Fitting a minibinder to a cyanobacterial PepSY domain

A surface that mixes exposed aromatic rings with charged side chains poses a chemical problem: a binder must cover the rings without stripping water from charges it cannot pair. Such was the site on this PepSY domain-containing protein from Cyanobacteriota, where strands and loops faced a helical minibinder of 76 residues.

Target sequence: MVTLVVCLVCVHSAPAHAQTTLSSDSRVQLKGIGPVRVGMTVNEAKQAAGVPLVRVENAYGEEGDACYSLSAQGVPGLGFMVTDGRIARVEVGRESSIKTLSGAGIGSTEAQIQQLYPGQIVSTPHEYFDGGKYLTFIPKDEADKTFRVIFETDKGRVIEYRAGKLPEVQYIEGCA

Starting binder sequence: GKLSERLKKLARKVLAIEDDEERVEKIKILSKQSMPSAAIVALFKEASPEDRERLKRLVEKVFEKDFVERVLKGIQ

Modelled complex:
């Protein structure tokens, strides 16, 4: 029997029940990964992550602060795009074993992505290399419509993916 | 492609690095800032013809050779 009175634990501990440490076992969601959420300030994200979030070097001046990348120290292939001081997107690169909640990840085939997200994947040719694609997950719920998951493929398999808010999730050159 | 001027400037700074090991590390950094394929395109479009073979060897230390070749094919 569920103790609804102990559901006070659920009410006052919901924010505290977020995963307390990012790891390769963390799962990507439309709006974040583990304890780190799109929209957090960098300081909030650093405190939530449980691992150091380290700014990727930018030697080229003040406008680099408007958009830059964070790398999750000790979590291979996990990073974040920061715009205007806030987390805009989660980035999962080639070295990562991190999966989405649905089990998509590096190495998933294009067919597997289509099967995991039936009717919600838009496929377009990759801008920069022959035979690659962007597979874009478009949510159905109105509350989620400004967010995407975008998988980049090569040879029919996912090589990188990201989740986050429009427009930043669509930036195919990252912060450049 | 439609590379941004900022990415072109970053690529030129990486290409100015003489030491191979340092250049490889900056290629990795550039690819985290700009996305791997865009970084590769910018580096090869900004490189002098004389530097392209050396650049290819260094980029192939960061990325799979087959992937690099497919990106280069897309540059035309």

None of these binders was made or assayed, and all structures and binding effects are predictions. Each round altered the best design so far, called the reference, which was initially the starting binder. Substitutions always refer to the binder, and the residues they touched belong to the target.

Round 1 combined Leu10Lys and Arg70Lys. Leu10 had rested against Tyr60, while Arg70 formed a salt bridge with Asp154 close to the like charge of Lys155. The pair was computed to be strongly unfavorable, and no reliable binding arrangement emerged. Lys10 may have been a poor cover for an aromatic ring, and Lys70 kept a positive charge near Lys155, but their effects could not be separated.

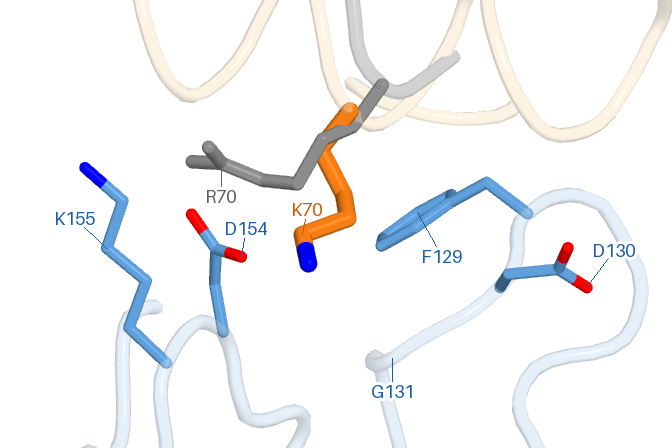
Arg70Lys near target Phe129, Asp154 and Lys155, with the old side chain gray, the new one orange and target residues blue. Throughout, dashed lines are the polar contacts of just the one model drawn; the text goes by what most predictions agree on, which may be fewer bonds.

Round 2 made Lys2Ala and Leu3Arg in the N-terminal loop. Both original residues grazed Glu173, and Leu3 also brushed Tyr128. The computed effect was very unfavorable, leaving the binder's placement uncertain. Such faint contacts did not explain so large a loss.

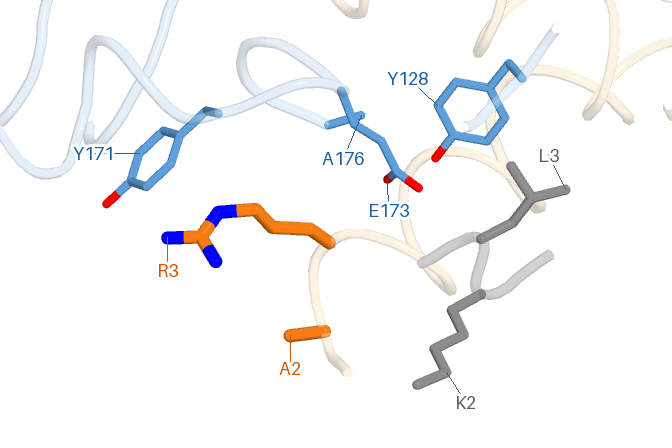
Leu3Arg and Lys2Ala laid onto the earlier pose, near target Tyr128 and Glu173.

Round 3 paired Leu3Val with Gln33Tyr. Leu3 lay at the fringe of Tyr128 and Glu173, and Gln33, in helix 2, hydrogen-bonded to the backbones of Glu57 and Cys175. This combination was computed to be favorable and became the reference. Val3 remained peripheral, whereas Tyr33 kept the backbone bond to Cys175 and packed against Asn58, Cys175 and Ala176. Binder Lys2 and Ser34 also gained backbone hydrogen bonds to target Glu127 and Gly174, respectively. The broad ring plausibly seated helix 2 better, although Val3 may have contributed.

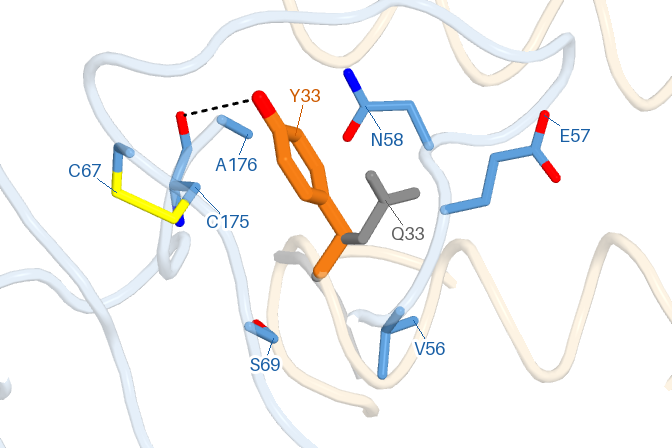
Gln33Tyr beside target Glu57, Asn58, Cys175 and Ala176.

In round 4 the substitutions were Glu64Val and Phe67Gln. Glu64, in a loop, had no lasting partner, while Phe67, in helix 5, lay against Arg94, Phe129 and Ile159. Together they were computed to be highly unfavorable, and the complex could not be modelled with confidence. The likelier cause was the exchange of a well-packed ring for a smaller, polar amide.

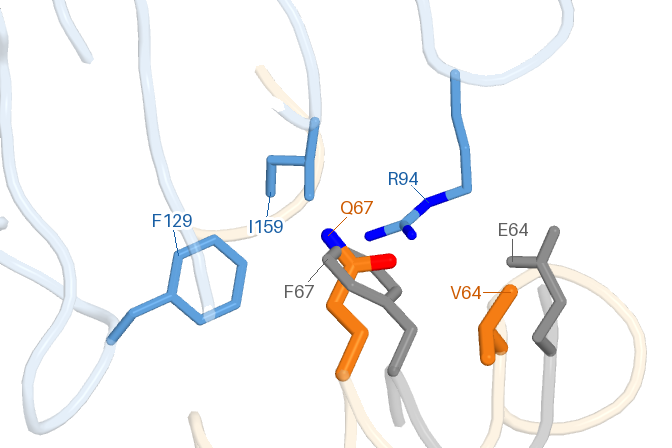
Phe67Gln and Glu64Val, with target Arg94, Phe129 and Ile159.

Round 5 introduced Ala38Ile and Val71Ile. Ala38, in helix 3, sat against Tyr128 and Glu173, and Val71, in helix 5, touched Phe129. The result was computed to be strongly unfavorable, with no dependable docking geometry. Alanine lets a helix approach a surface closely, so added bulk at position 38 may have held the partners apart, though Ile71 could have shared the blame.

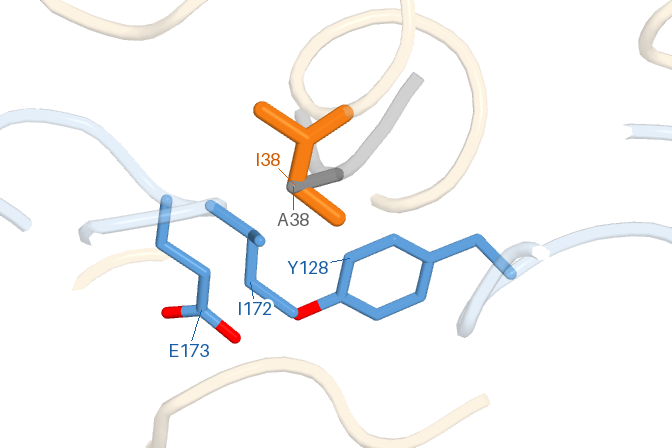
Ala38Ile beside target Tyr128, Ile172 and Glu173.

Round 6 brought Glu64Asp and Arg70Ser. Glu64 made no persistent contact, and Arg70 lay against both Asp154, its salt-bridge partner, and Lys155. The change was computed to be favorable, and both substitutions entered the reference. Asp64 likewise found no partner, while Ser70 hydrogen-bonded to Asp154. A small neutral hydroxyl probably satisfied the carboxylate without repelling Lys155, a relief that lysine could not have offered in round 1.

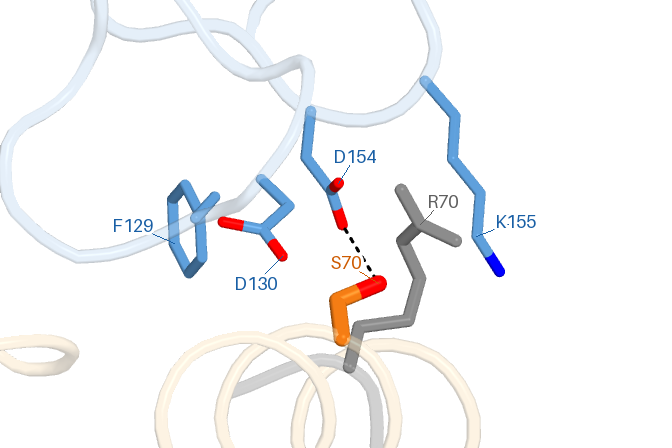
Arg70Ser near target Asp154 and Lys155.

Round 7 tested Lys26Phe with Ala38Leu. Lys26, in helix 2, had formed a salt bridge with Glu57, and Ala38 nestled against Tyr128 and Glu173. This variant was computed to be markedly unfavorable. Phe26 made no stable contact, and although Leu38 kept alanine's partners, the binder shifted. Its Lys2 and Ser4 lost hydrogen bonds to target Glu127 and Glu173, respectively. Both the missing ion pair and crowding at position 38 were plausible causes.

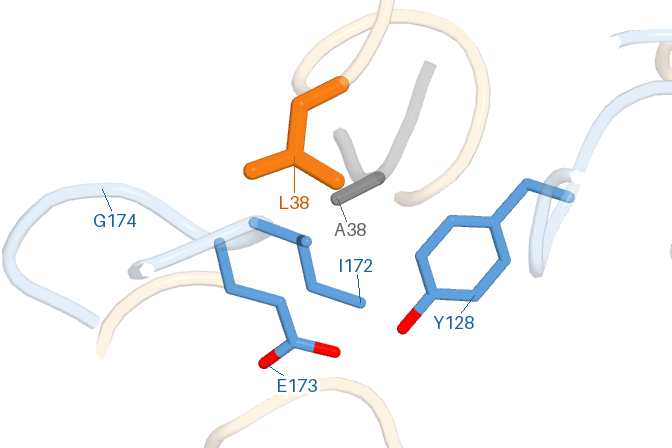
Ala38Leu with target Tyr128, Ile172, Glu173 and Gly174.

Round 8 joined Val3Leu to Leu7Tyr. Val3 only skimmed Tyr128 and Glu173, while Leu7, in helix 1, packed against Glu173 and Ala176. The pair was computed to be unfavorable. Leu3 reached Ile172 and Tyr7 added contact with Tyr128, but the binder moved, and its Lys2 and Ser4 lost backbone hydrogen bonds to the target. The larger side chains seemed to gain packing at the expense of the N-terminal loop's fit.

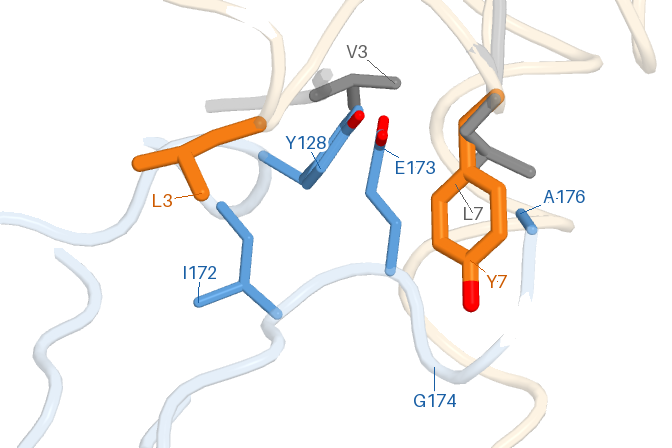
Leu7Tyr and Val3Leu near target Tyr128, Ile172 and Glu173, with the old binder laid onto the new pose.

For round 9 the substitutions were Ser34Ala and Phe67Tyr. Ser34, at the end of helix 2, lightly touched Ile172, Glu173, Gly174 and Ala176, and Phe67 packed against Arg94, Phe129 and Ile159. Their joint effect was computed to be favorable, so both were carried forward. Ala34 kept the same light contacts, and Tyr67 retained Arg94 and Phe129 but not Ile159. These contacts did not explain the gain, though alanine generally stabilizes helices and tyrosine, unlike glutamine, preserved the ring.

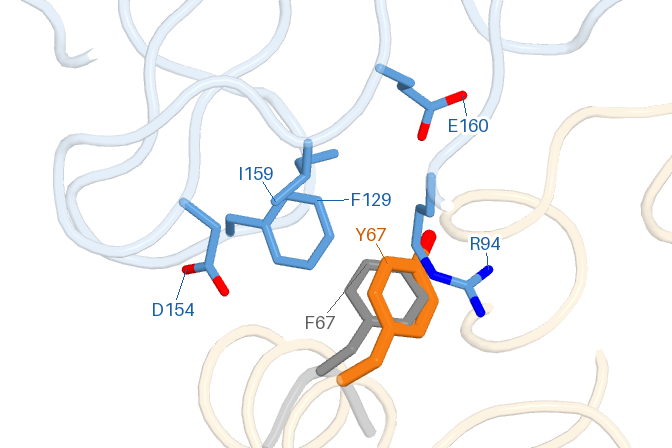
Phe67Tyr among target Arg94, Phe129, Ile159 and Glu160.

Round 10 made Ala38Lys and Val41Ile in helix 3. Both original residues leaned on Tyr128, and Ala38 also met Glu173. The outcome was computed to be severely unfavorable, and no convincing complex formed in the model. Lysine might have paired with Glu173, but every larger residue tried at position 38 had accompanied a heavy loss, which suggested a lack of room.

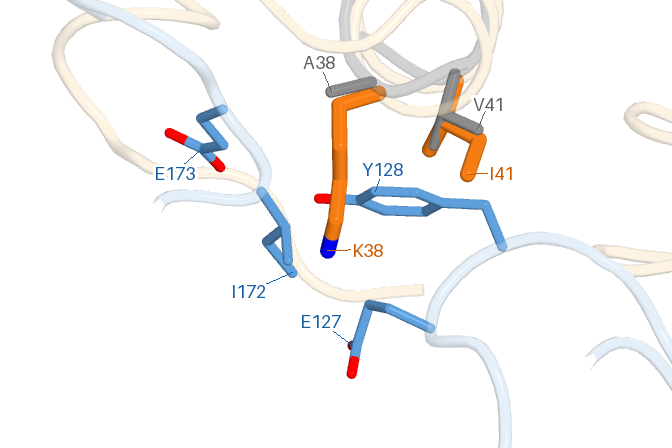
Ala38Lys and Val41Ile laid onto the earlier pose, near target Tyr128 and Glu173.

Round 11 combined Val3Ala and Glu22Lys. Val3 brushed Tyr128 and Glu173, while Glu22, in helix 2, had no regular target partner. These were computed to be strongly unfavorable. Ala3 grazed only Glu173, Lys22 engaged nothing steadily, and binder Arg6 lost a hydrogen bond to the target's Cys175 backbone. Such small differences left the size of the loss unexplained.

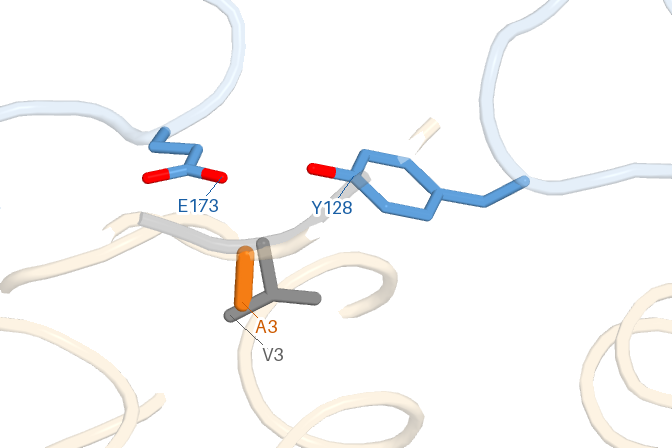
Val3Ala near target Tyr128 and Glu173.

Round 12 paired Glu22Phe with Ser70Gln. Glu22 stood clear of the target, whereas Ser70 by now touched Phe129 as well as bonding to Asp154. The computed effect was again very unfavorable. Phe22 found no steady partner, and Gln70 lay against Asp154 but hydrogen-bonded to the Asp130 backbone instead. Glutamine may have been too long to mimic serine. However, both replacements of Glu22 had fared badly, so an indirect role for that residue remained possible.

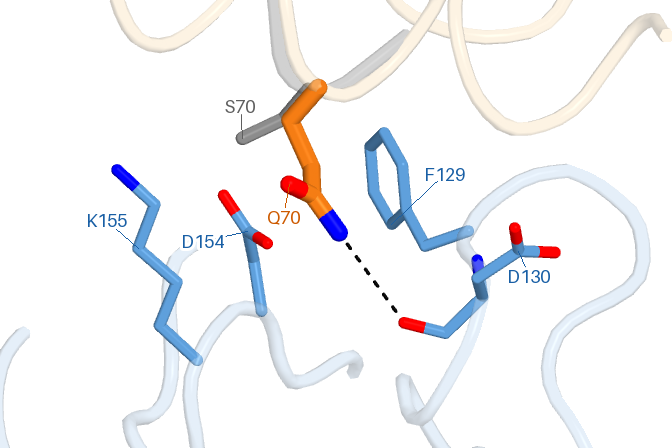
Ser70Gln among target Phe129, Asp130, Asp154 and Lys155.

In round 13 the substitutions were Ile17Lys and Val41Arg. Ile17, in a loop, just reached Tyr60, and Val41 packed against Tyr128. The variant was computed to be highly unfavorable and had no trustworthy bound position. Each substitution put a charge in place of a hydrophobic group, which could have disturbed either the interface or the binder's own fold.

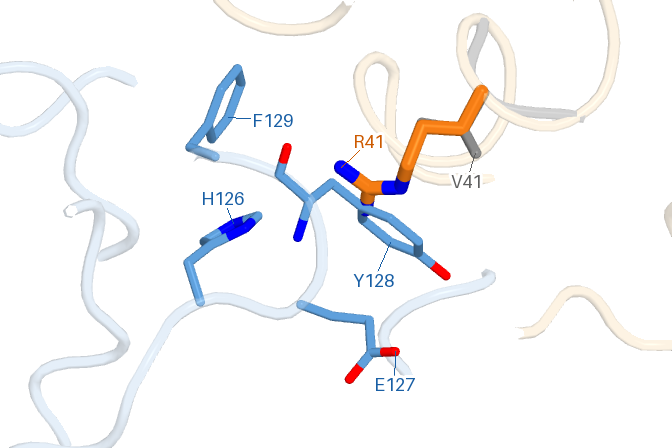
Val41Arg laid onto the earlier pose, near target His126, Tyr128 and Phe129.

Round 14 introduced Ala34Arg and Met35Tyr. Ala34 lay lightly along the target stretch from Ile172 to Ala176, and Met35, in the following loop, packed against Ile172 and Gly174. This pair was computed to be strongly unfavorable. Arg34 held no contact, while Tyr35 hydrogen-bonded to Arg89 and packed against it, Ile172 and Glu173. Meanwhile binder Leu7 lost its packing, and binder Lys32 its backbone bond to target Ser69. The added bulk apparently loosened neighboring contacts.

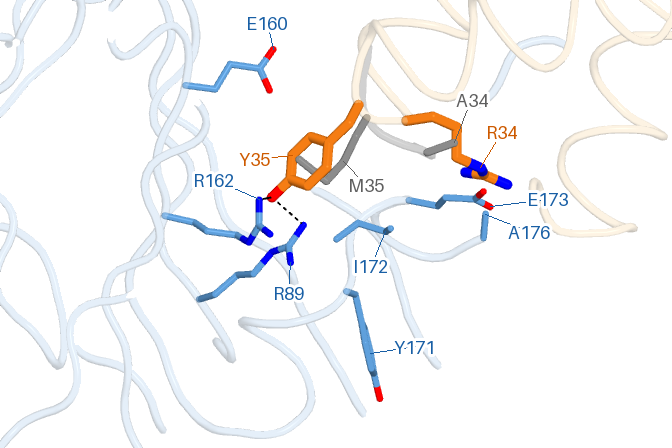
Met35Tyr and Ala34Arg near target Arg89, Ile172 and Glu173.

Round 15 tested Ser37Pro and Val71Leu. Ser37, near the start of helix 3, touched Tyr128 and Phe129, and Val71 touched Phe129 alone. The combination was computed to be favorable and became the reference. Pro37 extended its contacts to His126, and Leu71 reached Tyr128 as well as Phe129. Proline is well tolerated in a helix's first turn, and leucine branches farther from the backbone than valine or isoleucine, so together they probably covered the aromatic loop more fully.

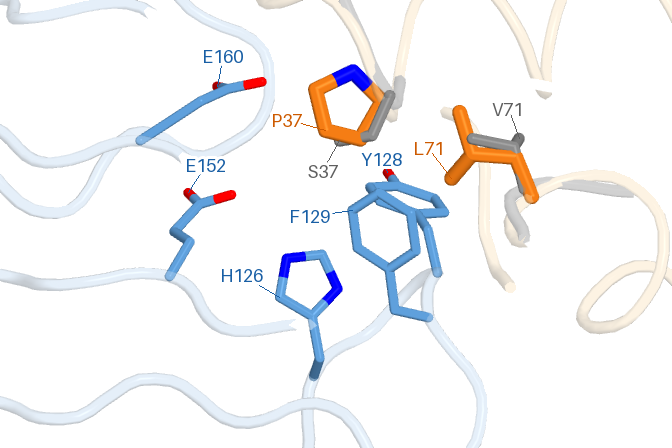
Ser37Pro and Val71Leu beside target His126, Tyr128 and Phe129.

That design was the best overall, with a confidently modelled interface and a large predicted improvement over the start. It carried Leu3Val, Gln33Tyr, Ser34Ala, Ser37Pro, Glu64Asp, Phe67Tyr, Arg70Ser and Val71Leu, and its Tyr67 now also hydrogen-bonded to target Glu160.

Final binder sequence: GKVSERLKKLARKVLAIEDDEERVEKIKILSKYAMPPAAIVALFKEASPEDRERLKRLVEKVFDKDYVESLLKGIQ

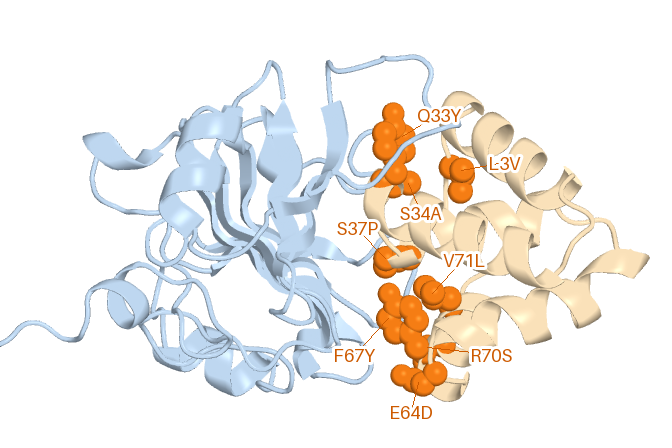
The final complex, with the target pale blue, the binder pale orange and side chains that differ from the start as orange spheres.

Because substitutions came in pairs, the preferences of single positions remained inferences. The predictions favored nonpolar cover for target Tyr128 and Phe129, supplied by binder Pro37, Ala38, Val41 and Leu71, with an aromatic ring at position 67 between target Arg94 and Phe129. They favored tyrosine at binder position 33 against the target's C-terminus, and a short, neutral hydrogen-bond donor at position 70 for target Asp154. Binder Leu7, Leu10 and Met35 kept hydrophobic packing, and Lys2 and Ser4 tied the N-terminal loop to the target through backbone hydrogen bonds. The predictions argued against enlarging binder positions 7, 34, 35, 38 or 41, against placing positive charge near target Lys155, and against gaining side-chain contacts at the cost of those backbone bonds.